The starting design was a nanobody modelled against an SGNH hydrolase-type esterase domain-containing protein from Fibrella, with its long CDR3 lying along an exposed strand of the target.

The target sequence: MKNFLIAVAFLLGTATASLAQKADFEPEIAAFEAQPAPAANSIVFVGSSSIRVWNGLTEAFPGKTVVQRGFGGSEMNDAIKYIGRIIAHDRPKQILLYEGDNDIGQSNASARDVYARFTTFFALARKMAPSATITFISIKPSVARKQFLATQAEANRLIKTYLSGQKNASYIDVYTPMLDAGGQPRAELFQADGLHMNAQGYDLWKQIIGPALK

The starting nanobody: QVQLVESGGGLVQPGGSLRLSCAASGSISSSLRMGWYRQAPGKQRELVAHILIDGRTKYADSVKGRFTISRDNAKNTVYLQMNSLKPEDTAVYYCNEDPPAVVIFDGGGDEPVPSWGQGTQVTVSS

A model of the two together, with the target as the first chain:
Amino acid sequence: MKNFLIAVAFLLGTATASLAQKADFEPEIAAFEAQPAPAANSIVFVGSSSIRVWNGLTEAFPGKTVVQRGFGGSEMNDAIKYIGRIIAHDRPKQILLYEGDNDIGQSNASARDVYARFTTFFALARKMAPSATITFISIKPSVARKQFLATQAEANRLIKTYLSGQKNASYIDVYTPMLDAGGQPRAELFQADGLHMNAQGYDLWKQIIGPALK
Amino acid sequence: QVQLVESGGGLVQPGGSLRLSCAASGSISSSLRMGWYRQAPGKQRELVAHILIDGRTKYADSVKGRFTISRDNAKNTVYLQMNSLKPEDTAVYYCNEDPPAVVIFDGGGDEPVPSWGQGTQVTVSS
């Protein structure tokens, strides 16, 4: 009886500690909601640090009303949690999602886990914004996460196949052009940490993403 | 998908030059890879050259130093400059586009496939 009670206490303590260590994105979302609502029919970029730290994103596409909704360290489930509030505030004609990189690289999620989470995101975003284009930006390869190349590619493939059956959806492949001829991440696109892109990496993303914007 | 039309083929003497053009019906600025392939009678189609979205190129060993691939995204055109032509370069030359980086879906379930042109004949003979 004493060993069983100790085991239960450990499980409860582990669960509590895990919840207490989860990133709290409420301050970032509340800050988005505190901004003036953008013009209707905006183009909203939702995602993790690659979106959050994209310097000049809102000016990168002349003639487009682009809204930056990145919150660093987020995973697909965080985008699921907050997409309804983002849509309600920003009222987009297009939603571009960049997530899944941290699911794989930080939390060791499988490609099927990322896929399942994406389909949940898509269904919710479609319900909340029936007329918006929903666009997935593929998970990028990176030097810091090169051990995950196969998992990233498989997640991207599954998501692309899912989107091929959906109306008013699109897919942007940033994965392939960020590999060198040997199939390794192009180091010149990244900062010293090998994870976050430098200006050259974002110039490549701008070139690829521009034709996809409504 | 974009349609591709090759031009610039013809009859040329050994040592001569030709410039092939591949005109696309739409934008190629987001195309991950544009390529030239060739097929001689009785042989399989082989890669001649490709050019990636970032401008990096690759050439078959048999054409290195003699052929140059380039792309002009503003004109939606890919070129193959062929110098020092040899009889063994005689083939039908095909332009190819890998699927573009951006894919738009309408619910039909179809994924884009690579686009191929109809080909242009290059004949090198004395």
């Amino acid at each position: 009886m004493k060993n069983f009670l100790i085991a239960v206490a450990f499980l409860l303590g582990t669960a509590t500690a895990s919840l207490a260590q989860k990133a709290d994105f409420e301050p970032e979302i509340a800050a988005f909601e505190a901004q003036p609502a953008p013009a209707a029919n905006s183009i909203v970029f939702v995602g993790s640090s690659s979106i959050r730290v994209w310097n000049g994103l809102t000016e990168a596409f002349p003639g487009k009303t682009v809204v930056q909704r990145g919150f660093g360290g987020s995973e697909m489930n965080d985008a699921i949690k907050y997409i309804g509030r983002i849509i309600a505030h920003d009222r987009p004609k297009q939603i571009l999602l960049y997530e899944g990189d941290n699911d794989i690289g930080q939390s060791n999620a499988s490609a099927r886990d990322v896929y399942a989470r994406f389909t949940t995101f898509f269904a919710l975003a479609r319900k909340m914004a029936p007329s918006a284009t929903i666009t997935f930006i593929s998970i990028k390869p990176s030097v810091a996460r090169k051990q995950f190349l196969a998992t990233q590619a498989e997640a991207n493939r599954l998501i692309k196949t899912y989107l091929s059956g959906q109306k008013n959806a699109s897919y942007i492949d940033v994965y392939t052009p960020m590999l060198d001829a040997g199939g390794q991440p192009r180091a010149e696109l990244f900062q010293a940490d090998g994870l976050h892109m430098n200006a050259q990496g974002y110039d490549l993303w701008k070139q690829i993403i521009g034709p996809a914007l409504k | 998908q974009v349609q591709l039309v090759e031009s610039g083929g013809g009859l040329v003497q050994p040592g001569g030059s030709l410039r092939l053009s591949c005109a696309a019906s739409g934008s190629i600025s987001s195309s991950l890879r544009m390529g030239w392939y060739r097929q001689a009678p009785g042989k399989q189609r082989e890669l001649v050259a490709h050019i990636l979205i970032d401008g990096r190129t690759k050439y078959a060993d048999s054409v290195k130093g003699r052929f140059t691939i380039s792309r002009d995204n503003a004109k939606n055109t890919v070129y193959l400059q062929m110098n020092s032509l040899k009889p063994e370069d005689t083939a039908v030359y095909y332009c190819n586009e890998d699927p573009p980086a951006v894919v738009i879906f309408d619910g039909g379930g179809d994924e884009p496939v690579p686009s191929w042109g109809q080909g242009t004949q290059v004949t090198v003979s004395s």

Numbering runs sequentially along each chain, not by an antibody scheme. Every structure and outcome here was computed, and no binding was measured.

In CDR3, the binder's Ala101, Val103 and Phe105 hydrogen-bonded backbone to backbone along the target's Asn168–Asp173 stretch, while Gly107 and Gly109 did likewise with target Gln166 and Ser164. CDR1 rested its Leu32 on target Asp173, Thr176 and Pro177. From CDR2, Ile53 leaned on target Gln207 and Asp54 formed a salt bridge with target Arg186. Each trial made a swap in the best design so far, the reference, beginning with this one.

The first trial, p.Val103Glu, came out behind in the prediction. Valine had bonded through its backbone to target Tyr171, whereas glutamate gave no reliable pose to inspect. Valine favors extended strands, so losing it may have unsettled the pairing.

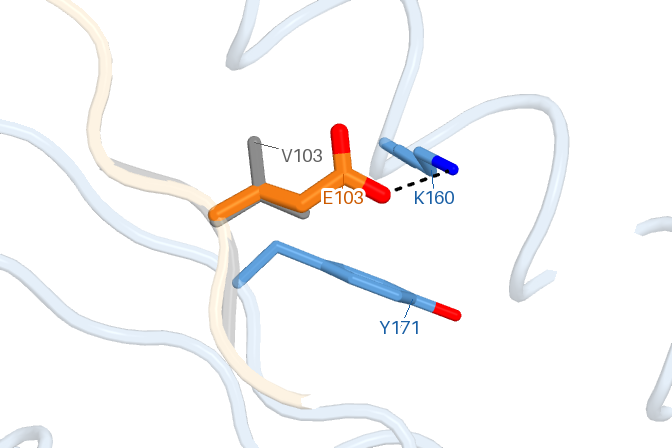
Close-up of p.Val103Glu with target Lys160 and Tyr171, showing, as in every close-up, the old side chain in gray, the new in orange and target residues in blue. Dashes in these pictures mark polar contacts in a single prediction; only those that persist from model to model count as bonds in the text.

With p.Phe105Tyr, the modelled interface improved greatly. Like phenylalanine, tyrosine lay against target Leu163, Ser164 and Ala169 and made backbone bonds to Asn168 and Ala169. Elsewhere, binder Glu111 gained a salt bridge to target Lys160. A hydroxyl may suit a partly exposed ring, though the unchanged local contacts did not explain so large a gain. This became the reference.

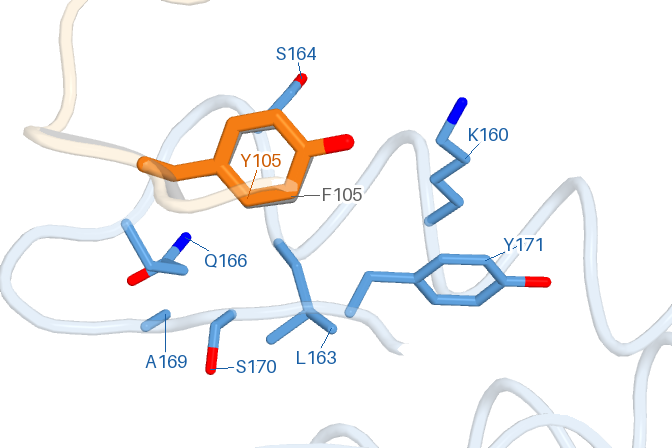
The p.Phe105Tyr swap beside target Leu163, Ser164, Ala169 and Tyr171.

In CDR2, p.Arg56Tyr outperformed that reference in silico and was carried forward. Arginine's hydrogen bond to the target's Leu179 backbone gave way to a ring lying against Asp180 and Arg186. Removing a positive charge near Arg186 plausibly helped. The binder's neighboring residues also engaged: Leu52 met Pro177, Asp54 met Leu204, and Lys58 bonded to the backbone of Ala181.

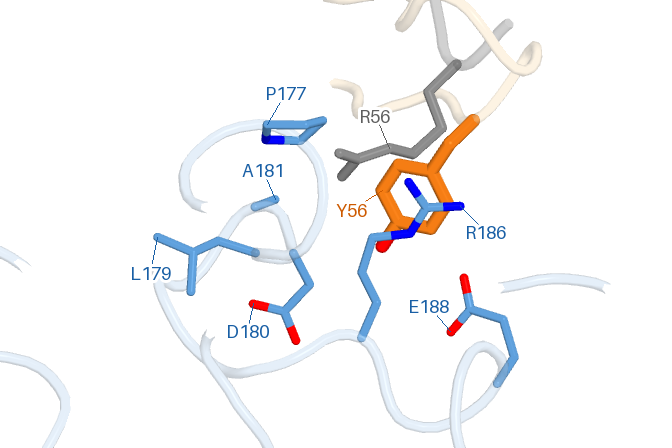
The p.Arg56Tyr swap with target Leu179, Asp180 and Arg186.

The swap p.Leu52Ile ranked about level, and the reference stayed. Both isomers touched target Pro177. Binder Lys58 moved its hydrogen bond from target Ala181 to the Leu179 backbone and brushed Asp180, while binder Leu32 left Thr176, all with little net effect.

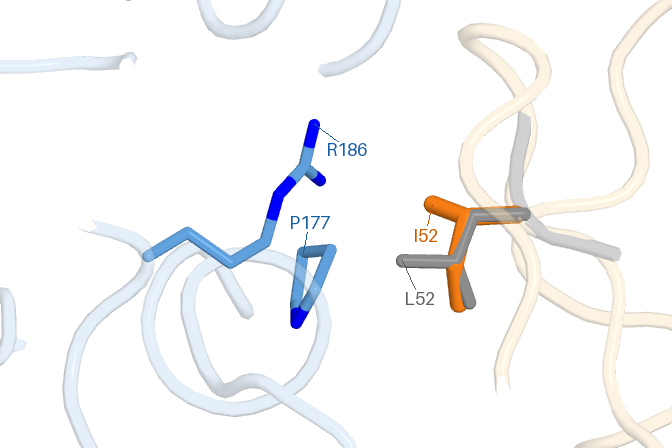
The p.Leu52Ile swap near target Pro177 and Arg186.

At the same position, p.Leu52Tyr ranked worse. The ring still met target Pro177, binder Lys58 switched from Ala181 to Asp180, and binder Leu32 again left Thr176. These shifts resembled those with isoleucine, so the contacts did not explain the drop, although bulk may have mattered.

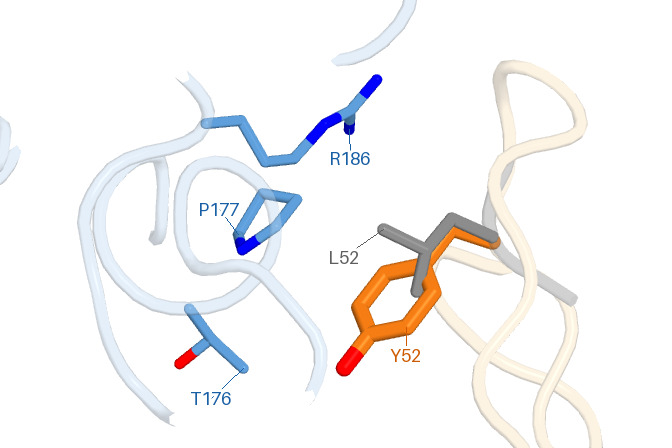
The p.Leu52Tyr swap with target Thr176, Pro177 and Arg186.

Back in CDR3, p.Tyr105Arg came out far behind in the prediction. Tyrosine had covered target Leu163, Ser164 and Ala169, but with arginine the complex could not be placed with confidence. A flexible, charged chain was probably a poor substitute for a ring on this largely nonpolar patch.

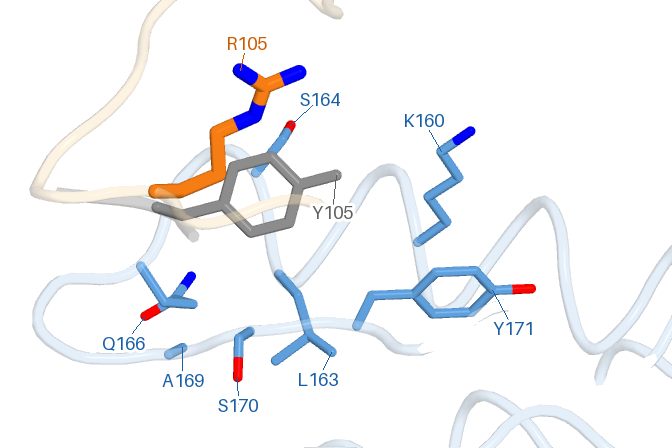
The p.Tyr105Arg swap with target Lys160, Leu163, Ser164 and Ala169.

The modelled interface deteriorated sharply with p.Val102Leu. Valine had nestled against target Ile172 and Ala212, and leucine retained only Ala212. Both are hydrophobic, which suggested that shape mattered: the short, beta-branched side chain seemed to fit where the longer one did not.

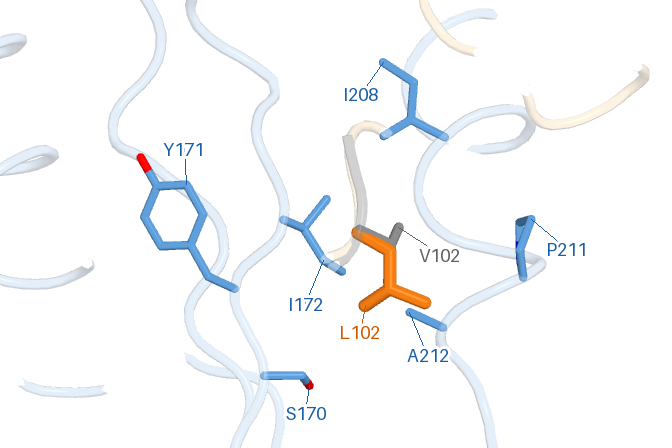
The p.Val102Leu swap among target Ile172, Ile208, Pro211 and Ala212.

The swap p.Leu52Gln ranked better and became the reference, joining Tyr56 and Tyr105. Glutamine kept leucine's contact with target Pro177 and added a hydrogen bond to its backbone, although binder Leu32 lost Thr176. That bond, which leucine, isoleucine and tyrosine had not made, was the likely advantage.

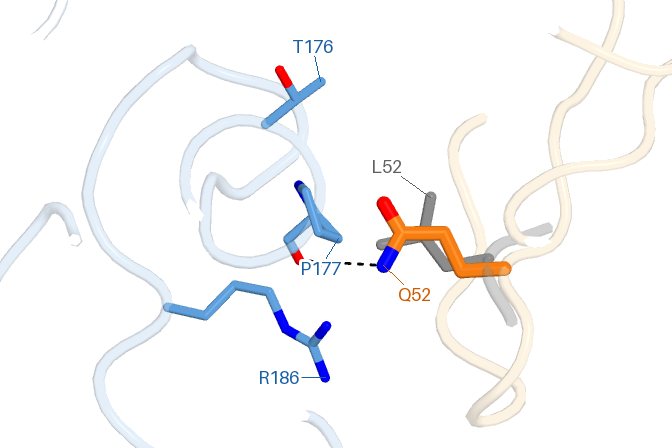
The p.Leu52Gln swap beside target Thr176, Pro177 and Arg186.

With p.Lys58Arg, the design held level in silico, and lysine was retained. Either long, basic side chain rested on target Ala181, and the guanidinium group found no new partner.

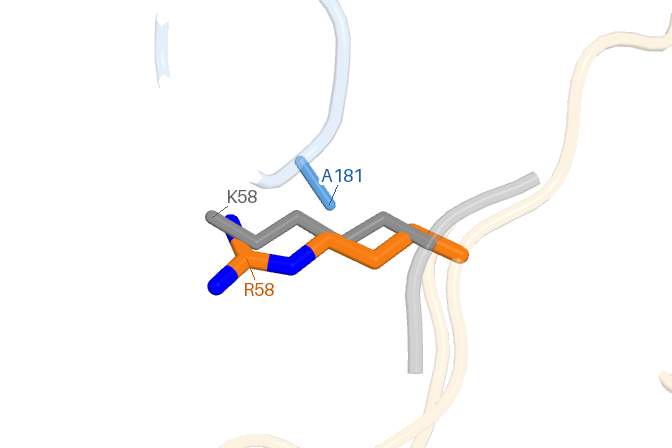
The p.Lys58Arg swap next to target Ala181.

In CDR3, p.Val103Leu underperformed in silico. Leucine preserved valine's backbone bond to target Tyr171 and added packing against Tyr171 and Lys160. However, binder Val102 lost target Ile172, and the salt bridge from binder Glu111 to Lys160 disappeared. The added contacts apparently cost more useful ones. Like glutamate, leucine also lacks valine's strand-favoring beta branch.

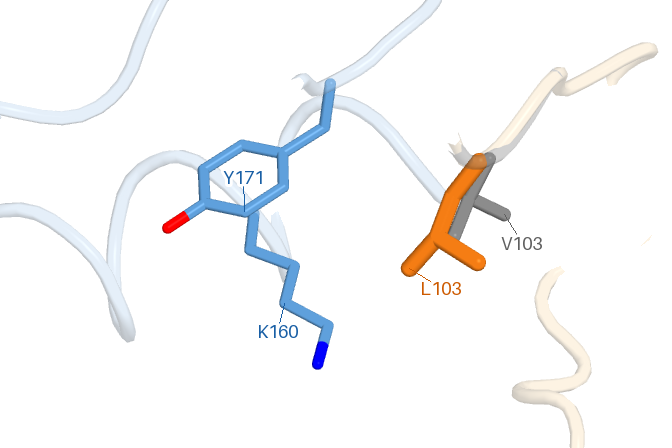
The p.Val103Leu swap with target Lys160 and Tyr171.

In CDR1, p.Leu32Phe made no real difference in the prediction and was not kept. Leucine had by then been touching target Pro177 and Ile208, while phenylalanine touched Thr176 and Pro177, seemingly an even trade.

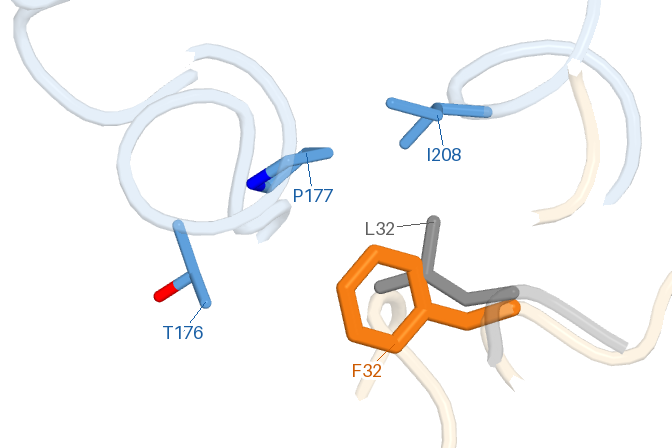
The p.Leu32Phe swap with target Thr176, Pro177 and Ile208.

The swap p.Asp110Glu ranked much the same as the reference, which stood. Neither acidic residue held a lasting contact with the target. Binder Tyr105 picked up target Lys160, without evident benefit.

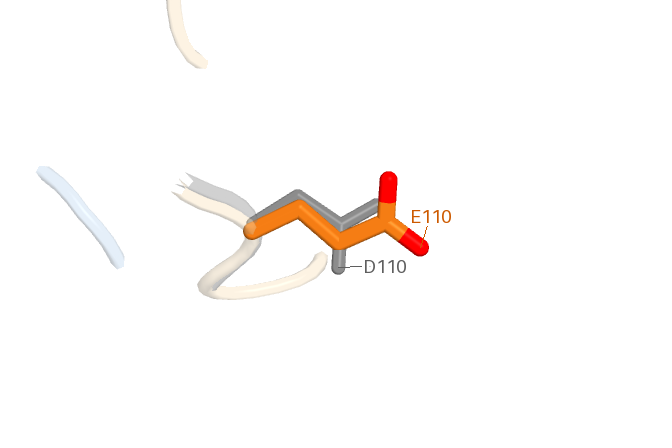
The p.Asp110Glu swap, with no target residue near enough to draw.

With p.Tyr105Val, the design ranked far worse. Of tyrosine's contacts, valine kept only the packing on target Ser164 and the backbone bond to Ala169. Binder Gly109 also lost its bond to Ser164, and binder Leu32 left Ile208. Together with the arginine result, this suggested that the site needed a broad aromatic face.

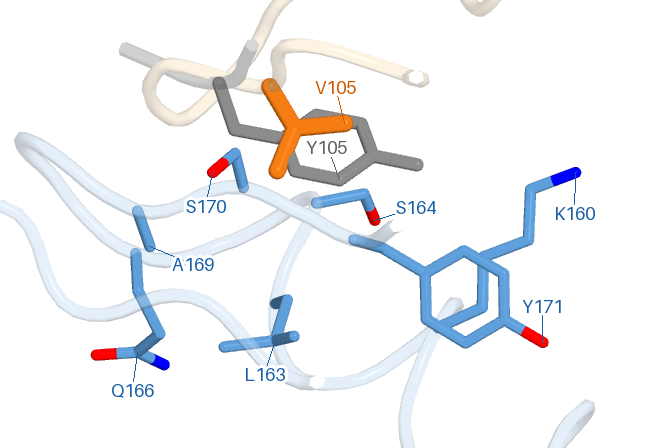
The p.Tyr105Val swap with target Leu163, Ser164 and Ala169.

Next door, p.Ile104Val left the modelled interface about as good as before, and isoleucine stayed. Both residues only grazed target Ala169 and Ser170, so removing a methyl group presumably cost little.

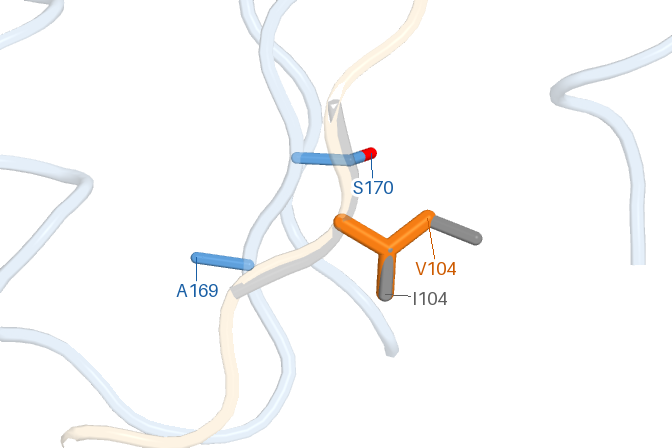
The p.Ile104Val swap beside target Ala169 and Ser170.

The swap p.Leu32Asn came out behind in the prediction. Asparagine stayed on target Pro177 but gave up leucine's contact with Ile208. Phenylalanine had lost Ile208 without penalty while gaining Thr176, so the likelier problem was a small polar group supplying too little hydrophobic cover.

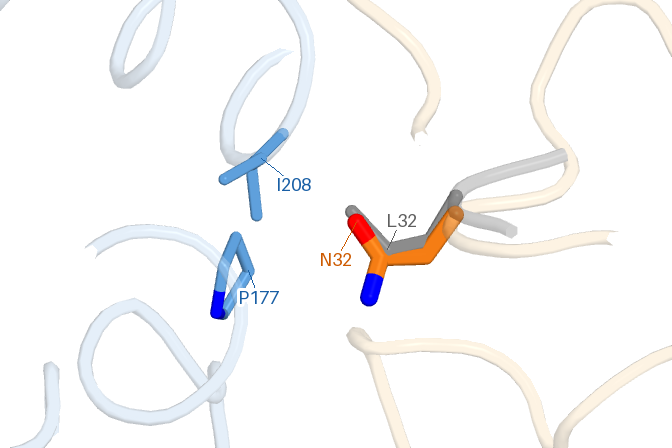
The p.Leu32Asn swap with target Pro177 and Ile208.

With p.Glu111Ser, the modelled interface deteriorated. Glutamate had formed a salt bridge with target Lys160, which the short, neutral serine scarcely reached. That pointed to a useful contribution from the charge pair.

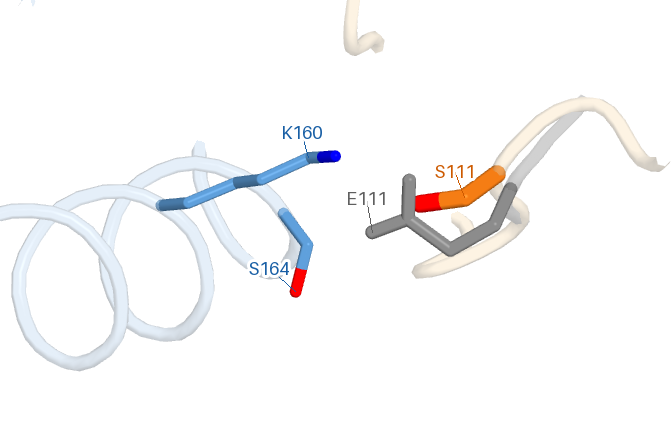
The p.Glu111Ser swap with target Lys160 and Ser164.

The swap p.Gly109Asp finished about even in silico and was not adopted. Glycine's backbone bond to target Ser164 vanished, and aspartate found no stable partner. Binder Asp106 gained a hydrogen bond to the target's Asn168 backbone, which may have compensated.

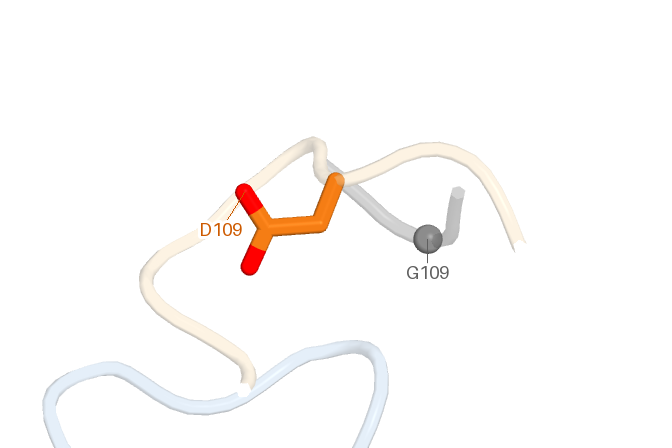
The p.Gly109Asp swap, with the old binder laid onto the new pose and no target residue near enough to draw.

The best design overall therefore carried p.Leu52Gln, p.Arg56Tyr and p.Phe105Tyr. It ranked far better than the start, and its interface was predicted with confidence.

Its sequence: QVQLVESGGGLVQPGGSLRLSCAASGSISSSLRMGWYRQAPGKQRELVAHIQIDGYTKYADSVKGRFTISRDNAKNTVYLQMNSLKPEDTAVYYCNEDPPAVVIYDGGGDEPVPSWGQGTQVTVSS

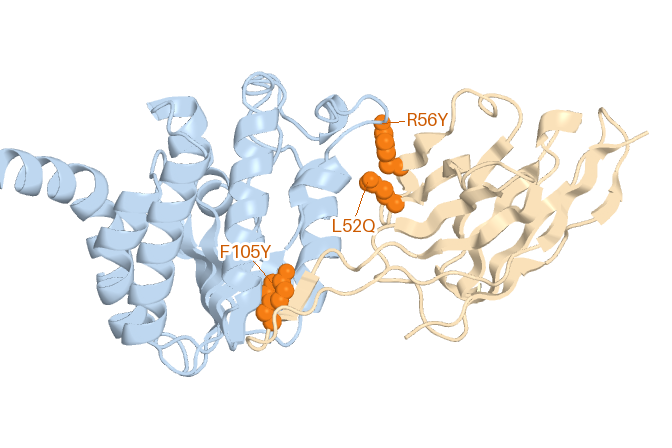
The whole final complex, with the target in pale blue, the binder in pale orange and side chains that differ from the start as orange spheres.

For this target, the predictions favored a CDR3 paired along the Asn168–Asp173 backbone and held by well-fitting side chains. That meant compact valines at binder positions 102 and 103, the former against target Ile172 and Ala212. It also meant an aromatic ring at 105, preferably tyrosine, over target Leu163, Ser164 and Ala169, and an acidic residue at 111 to reach target Lys160.

In the other loops, they favored a sizeable hydrophobic residue at binder position 32 and glutamine at 52 to bond with the target's Pro177 backbone. Near target Arg186, tyrosine at 56 was preferred to arginine, alongside the untested salt bridge from binder Asp54. Positions 58, 104, 109 and 110 tolerated the swaps tried, without gain.

The choices to avoid, by these predictions, were leucine at 102 or 103, glutamate at 103, tyrosine at 52, a small polar residue at 32 or 111, and a nonaromatic replacement for the ring at 105.